A lone tryptophan, the only one in its chain, lay toward one end of a largely helical site on the FlgN protein from Derxia. This protein was the target of a 79-residue minibinder, whose mutants were each compared with the running best. All structures and outcomes described here were computed, and none was confirmed by experiment.

The target sequence was: MTTPIARLLAQSARLVPQLHDVCARAATAKPDELEALALEHAGLTQSLAECIAEVRHAIAPMTLAEALARHALDHPDQARDSRGRDWVDALEDLRRANAIAGRVILQRLHLTQAMLRVVNEARGANDGGGFVDPSGGPFRRAGNGTGYSRAVA

The binder started as: DFSPFGFVAGYFAPFLNIMEYLISRKSKKLKKETLEKILKMAKLILEIAEDSDEKDTEEGKELIEELKEAIEILEKKIK

Modelled complex:
Amino acid sequence: MTTPIARLLAQSARLVPQLHDVCARAATAKPDELEALALEHAGLTQSLAECIAEVRHAIAPMTLAEALARHALDHPDQARDSRGRDWVDALEDLRRANAIAGRVILQRLHLTQAMLRVVNEARGANDGGGFVDPSGGPFRRAGNGTGYSRAVA
Amino acid sequence: DFSPFGFVAGYFAPFLNIMEYLISRKSKKLKKETLEKILKMAKLILEIAEDSDEKDTEEGKELIEELKEAIEILEKKIK
């Protein structure tokens, strides 16, 4: 019998190579392909969100943390050896792959915008802007606590 | 140092960053169908985050606020 946590871990394992593939394609994509890749990444994110929602429904009222801890105790044949650290490592691999893919896509989107700005400024002389939008939008201060750090490497 | 919400927030931050760029950029507007799909997804992620046992952590509060702001922007764009 496949537990809800086993399903989450299996989905995580399936998503990692797909995120690596999206990331590799984004690194060399033509500018007009980047939006489609961003939407592919969103689709992978949607698959994860749907899986998490299904798992949370199946384990209620237990929290996800409690269910993960219990999974290692209740199903030792589905956990790595002694500590259940396989699910921690699997989820961290997913988090890292997702963060890298997202960062590459976003960097490439910003570079495309910067190139368009340079072409448009051929009519005027103003060259000081980076490829990063200074206004930042509603998420200007988000991100550091959830995705990127030197620990990604 | 396991934190189940830290994993949830980390999984969805890259989506939020890309979505913010796509909805705020001036060069190309997204189709209404795409905006509606993004909105539905943002609401699902918000539901997950608000039902989390770590919704009161600094990272959780920040994610929830950002999702609510993004949802407001998306709803204005869709009307």

The first mutant carried Lys37Ile, in the binder's second helix, where the lysine had no lasting contact with the target. It was predicted to perform far worse than the starting design. The isoleucine rested against target Gln46, but the pose shifted and binder Tyr11 lost its contact with target Arg95 and its hydrogen bond to the backbone of target Leu91. The new contact may have come at the expense of the first helix's fit.

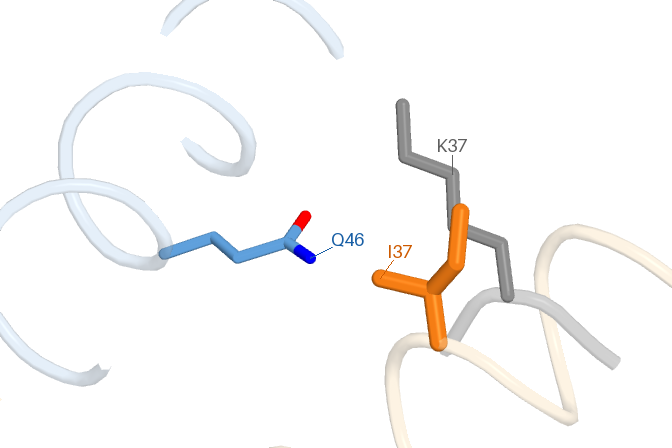
Lys37Ile is shown beside target Gln46, with the old side chain in gray, the new one in orange and the target in blue. Here and below, any dashes link polar atoms that lie close in one sampled model; the text goes by what most predictions agree on, which may be fewer bonds.

Ile18Val shortened a first-helix side chain that lay against target His41, Gly102 and Ile105. With this substitution, the modelled interaction was severely undermined. Valine kept target Gly102 and Ile105 but exchanged His41 for Leu106. Since glycine leaves a hollow on a helix surface, the longer isoleucine probably filled this space better.

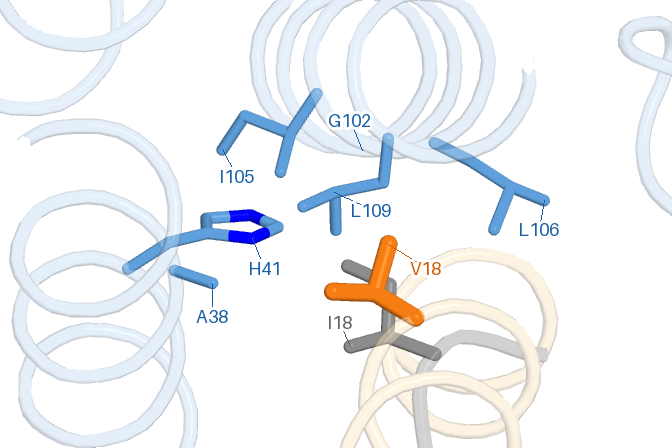
Ile18Val is shown among target His41, Gly102, Ile105 and Leu106.

Tyr11Phe, Glu20Ile and Arg25Val came together. The first-helix tyrosine had touched target Leu48, Leu91, Leu94 and Arg95 and hydrogen-bonded to the Leu91 backbone, the glutamate had bonded to the backbone of target Phe139, and the loop arginine had paired with target Glu35. The predicted grip loosened. Those polar links disappeared in a shifted pose, although binder Phe11 kept a backbone hydrogen bond to target Asn98. Binder Ile20 met target Pro138, and the valine grazed target Gln113. Lost polar anchoring was a plausible cause, but no single substitution could be blamed.

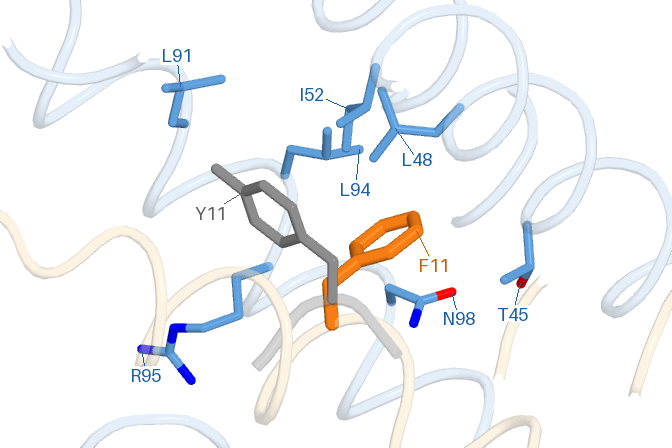
Tyr11Phe is shown with target Thr45, Leu48, Leu91, Leu94, Arg95 and Asn98.

Gly10Ala added a methyl group where the first helix only brushed target Arg95. Against the target, this mutant was computed to perform far worse than the running best. Alanine made fuller contact with that arginine, so the contacts did not explain the decline; the close approach may simply have suited glycine.

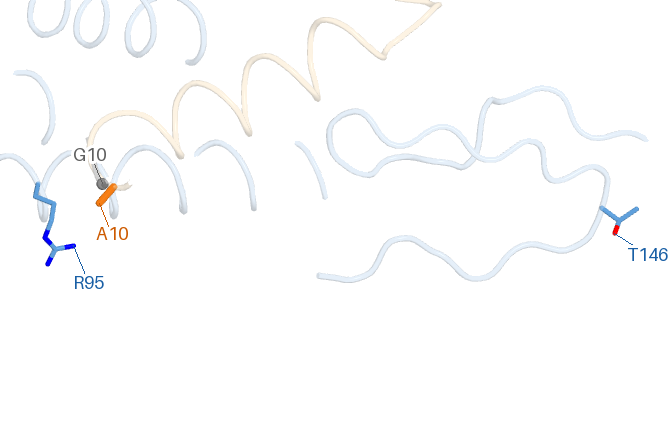
Gly10Ala is shown near target Arg95 and Thr146.

Asp1Asn removed a negative charge from the binder's amino-terminal residue, which had no stable partner on the target. The predicted interaction was reinforced, and the substitution was carried forward. Asparagine likewise found no partner. Elsewhere, binder Phe7 gained contact with target Arg95 and binder Tyr11 with target Asn98, while other contacts lapsed, leaving no clear structural explanation.

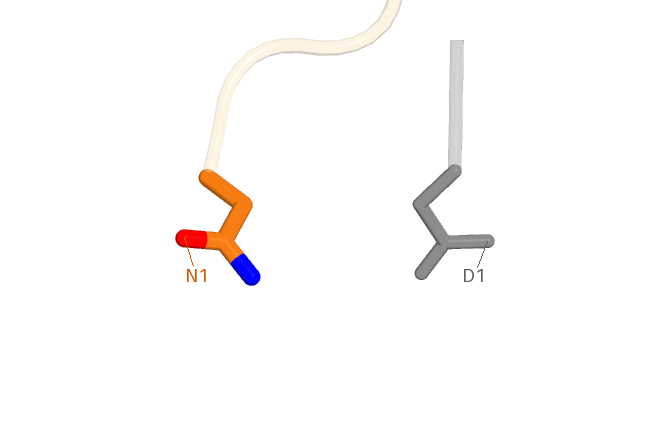
Asp1Asn is shown with the old binder laid onto the new pose and no target residue near enough to draw.

Phe7Asp placed an acid in the first helix, where the ring had lain against target Leu48, Leu91 and Arg95. The modelled grip loosened sharply. Aspartate formed salt bridges with target Arg95 and Arg150, but the ring's leucine contacts were gone. Ion pairs, which compete with water, apparently could not replace the burial of this hydrophobic patch.

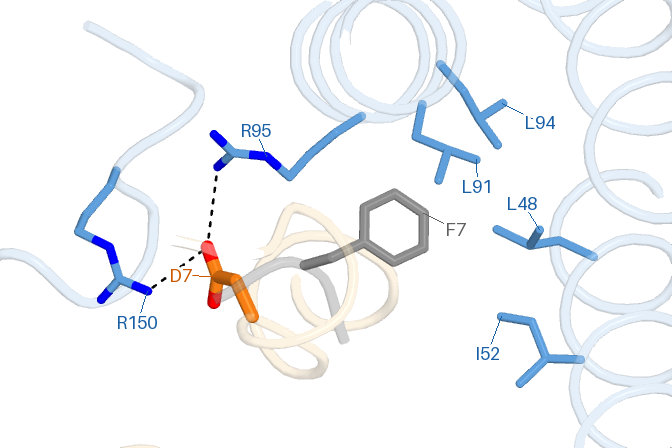
Phe7Asp is shown with target Leu48, Leu91, Arg95 and Arg150.

Met41Leu altered a second-helix residue that touched target Ala42 and Gln46. The mutant was predicted to outperform the running best and took its place. Leucine settled against target Thr45 and Gln46, and binder Tyr11 regained a hydrogen bond to the backbone of target Leu91. Being branched and less flexible than methionine, leucine may have seated the helix more firmly while keeping similar hydrophobic bulk.

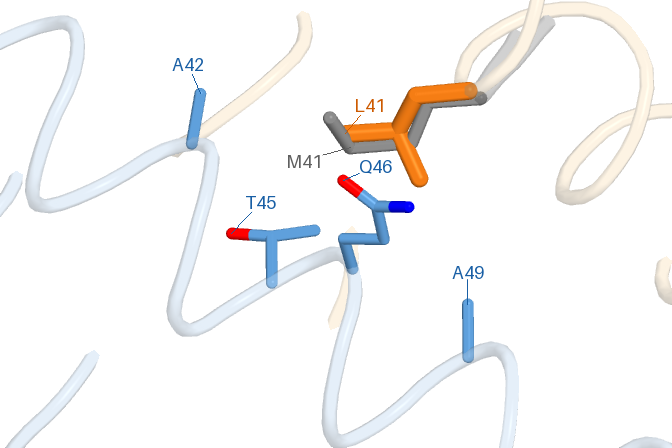
Met41Leu is shown facing target Ala42, Thr45, Gln46 and Ala49.

The next mutant combined Glu20Asn and Tyr21Phe in the first helix with Ile38Leu in the second. The glutamate by then had no persistent contact, and the isoleucine only skimmed target Leu39. The tyrosine lay on target Leu106, Leu109 and His110 and hydrogen-bonded to the Leu109 backbone. Together the substitutions reinforced the computed interaction, and all three were retained. Phenylalanine gave up the hydrogen bond but kept the packing and added target Gln113. Binder Asn20 stayed free, while the new leucine lightly met target Leu39 and Ala42. The hydroxyl thus seemed dispensable, although the gain could not be assigned to any one change.

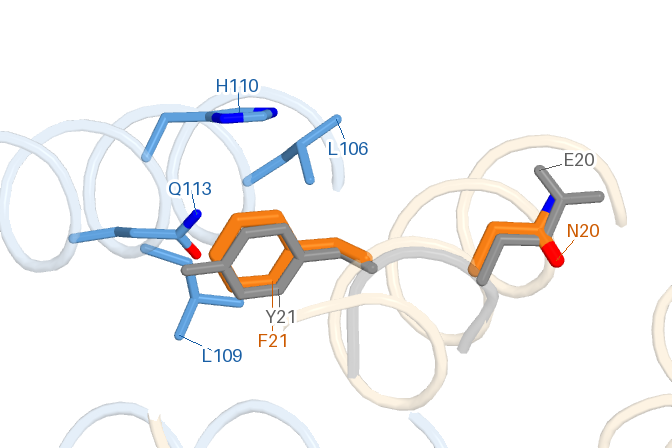
Tyr21Phe and Glu20Asn are shown with target Leu106, Leu109, His110 and Gln113.

Ile18Lys introduced a charge where isoleucine nestled among target His41, Gly102 and Ile105. The grip was predicted to loosen greatly. Lysine reached target Ala38 and hydrogen-bonded to His41, but no longer covered Gly102. Taken with the valine result, this suggested that the hollow required both the shape and the nonpolar character of isoleucine.

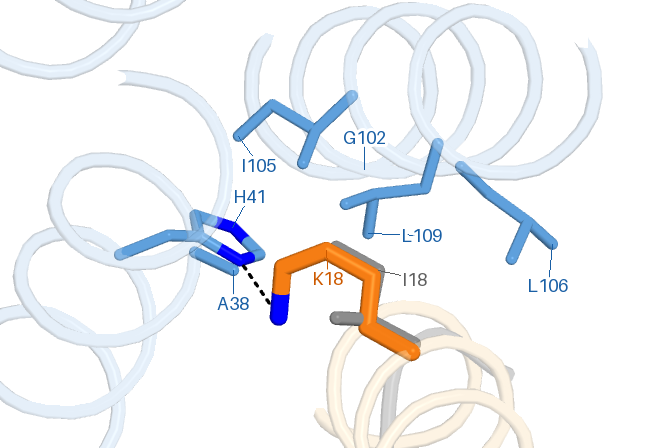
Ile18Lys is shown among target Ala38, His41, Gly102 and Ile105.

Pro14Ala, Ile18Thr and Leu41Ala spanned both contacting helices. The proline had rested on target Asn98, the isoleucine over target Gly102 and its neighbours, and the leucine on target Ala42, Thr45 and Gln46. In the prediction, this mutant performed far worse than the running best. Both alanines made only glancing contact, and threonine traded packing for a hydrogen bond to the backbone of target Gly102. The combined loss of nonpolar bulk probably left the interface underfilled.

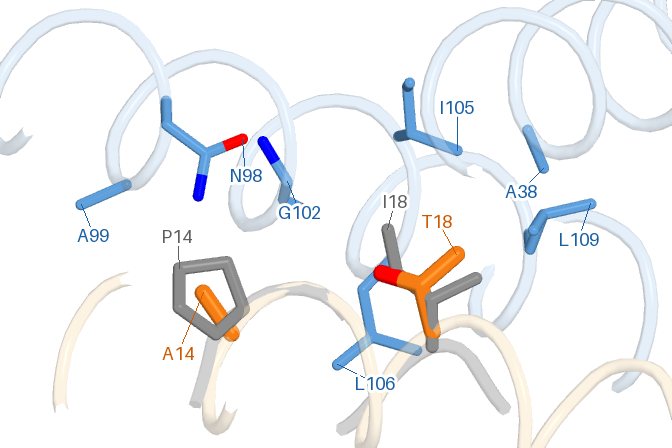
Ile18Thr and Pro14Ala are shown with target Asn98, Ala99, Gly102 and Ile105.

Phe15Met, Leu30Glu and Lys37Phe changed a first-helix ring lying on target Ala42 and Thr45, a loop leucine touching target Glu35, and an unengaged lysine. These substitutions greatly undermined the modelled interaction. Methionine kept the ring's partners and the new phenylalanine met target Gln46, but the glutamate made no stable contact. The pose shifted, and binder Arg25 and Lys28 lost their salt bridges to target Glu35. Repulsion between the acids may have contributed, as may a hydrophobic residue at binder position 37, which had accompanied a shift before.

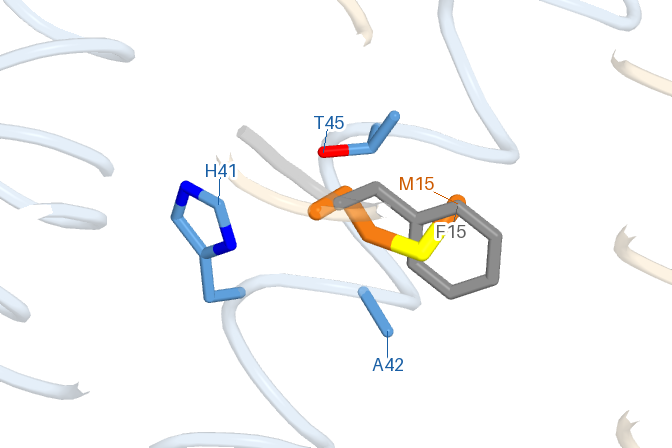
Phe15Met is shown beside target His41, Ala42 and Thr45.

Leu38Glu, Leu41Gln and Ile48Lys made the second helix more polar. The first leucine had grazed target Leu39 and Ala42, the second had covered target Ala42, Thr45 and Gln46, and the isoleucine had met target Ala49, Ile52 and Ala53. The expected grip loosened drastically. The binder could not be placed reliably, so no new contacts could be read. Presumably this face of the helix needed to remain hydrophobic.

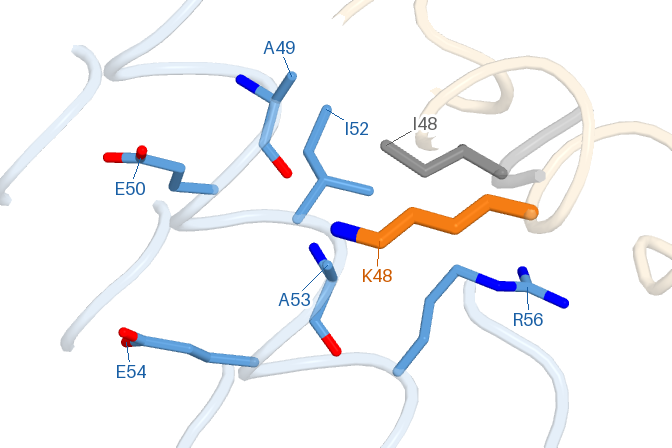
Ile48Lys is shown near target Ala49, Ile52, Ala53 and Arg56, with the mutant laid onto the earlier design's pose.

Asp51Trp replaced a second-helix residue that held target Arg56 through a salt bridge and a backbone hydrogen bond. The mutant was predicted to perform about on par with the running best and was not adopted. Tryptophan lay against target Arg56 and Ile59, suggesting that packing could roughly compensate for the polar links at this edge of the site.

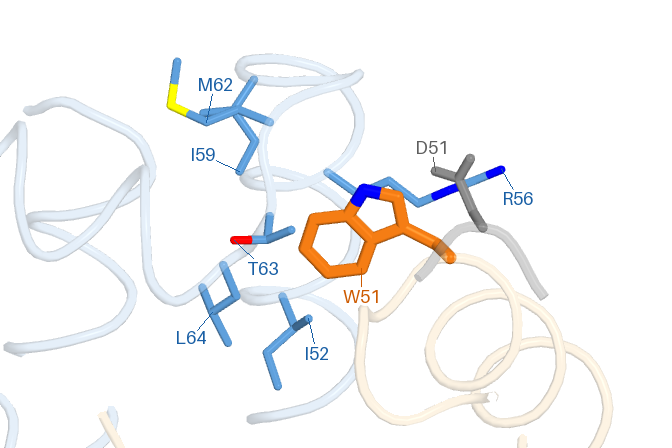
Asp51Trp is shown with target Ile52, Arg56, Ile59 and Thr63.

Pro14Ile was then combined with Arg25Leu and Leu30Ile. The proline had contacted target Asn98, while the loop arginine and leucine had engaged target Glu35 by charge and by packing, respectively. Owing to these changes, the computed interaction was badly undermined. The binder adopted a different pose, with its Ile14 against target Cys23 and Ile105, its Leu25 disengaged, and its Ile30 scarcely reaching target Glu35. Either the added bulk in the first helix or the lost salt bridge could have displaced it.

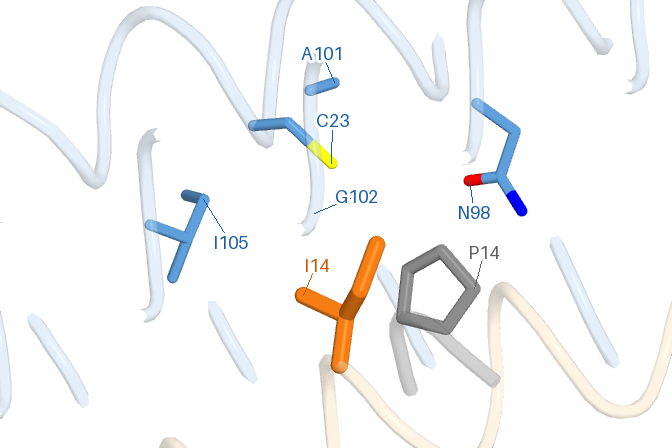
Pro14Ile is shown with target Cys23, Asn98 and Ile105, with the old binder laid onto the new pose.

Pro14Phe changed only the proline beside target Asn98. The predicted grip slackened markedly. The ring lodged among target Ala26, His41, Ala101, Gly102 and Ile105, but the pose shifted and binder Tyr11 lost its backbone hydrogen bond to target Asn98. Every mutant lacking this proline had fared poorly, whether the replacement was small or large, so its particular shape may have helped to position the helix.

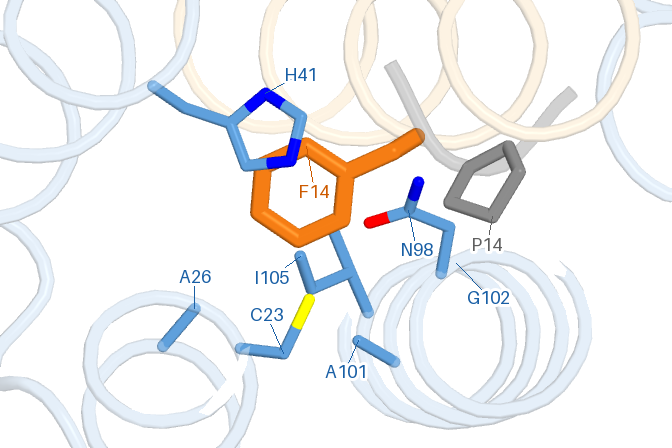
Pro14Phe is shown among target Ala26, His41, Asn98 and Ile105, with the old binder laid onto the new pose.

Pro4Tyr lay in the binder's amino-terminal loop, where proline leaned on the target's tryptophan, Trp87. Its modelled performance was about level with the running best, which was kept. Tyrosine made no sustained contact with the target, implying that the proline's contact with the tryptophan had contributed little.

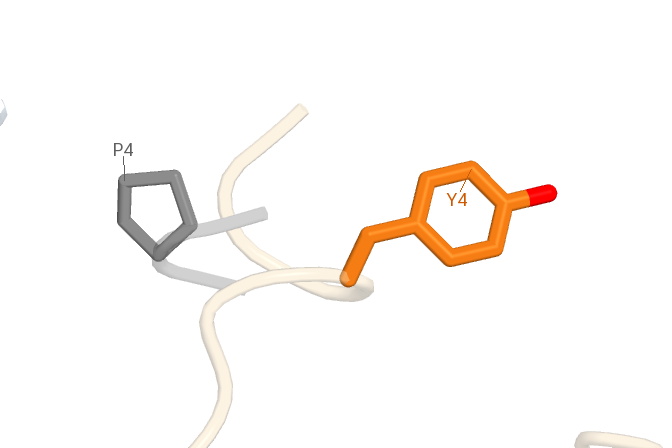
Pro4Tyr is shown with the old binder laid onto the new pose and no target residue within drawing distance.

The best design overall carried Asp1Asn, Glu20Asn, Tyr21Phe, Ile38Leu and Met41Leu. It was predicted to engage the target far better than the starting design, through a confidently modelled interface.

Its sequence was: NFSPFGFVAGYFAPFLNIMNFLISRKSKKLKKETLEKLLKLAKLILEIAEDSDEKDTEEGKELIEELKEAIEILEKKIK

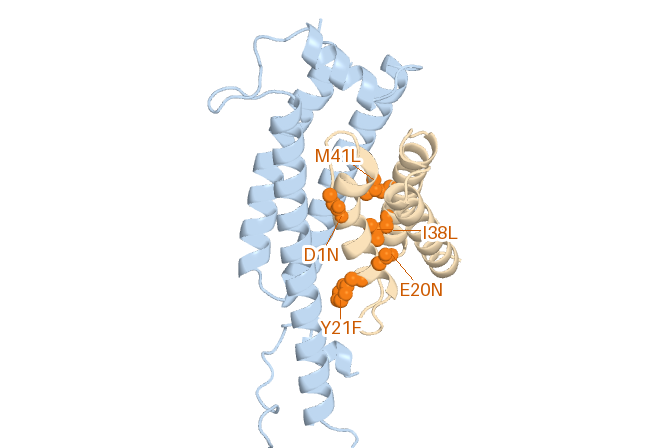
The final complex is shown with the target in pale blue, the binder in pale orange and the side chains that differ from the start as orange spheres.

For this target, the predictions favored a closely fitted hydrophobic face on the binder's first helix. They preferred an aromatic ring at binder position 7 against target Leu91, glycine at 10, proline at 14 beside target Asn98, and isoleucine at 18 over target Gly102. Binder Tyr11, Phe12 and Phe15 filled out this face, although none was varied alone, and a ring at 21 covered target Leu106 and Leu109 with no apparent need for a hydroxyl. On the second helix, the favored design placed leucine at 41 against target Thr45 and Gln46, with nonpolar residues continuing at 44 and 48.

At the margins, the predictions favored designs that kept binder Arg25 and Lys28 paired with target Glu35, while binder positions 4 and 51 tolerated large aromatic residues without benefit. They disfavored charges within the hydrophobic face, smaller side chains at its centre, replacement of binder Pro14 and hydrophobic residues at binder position 37. New contacts brought no predicted advantage in any mutant whose pose had moved.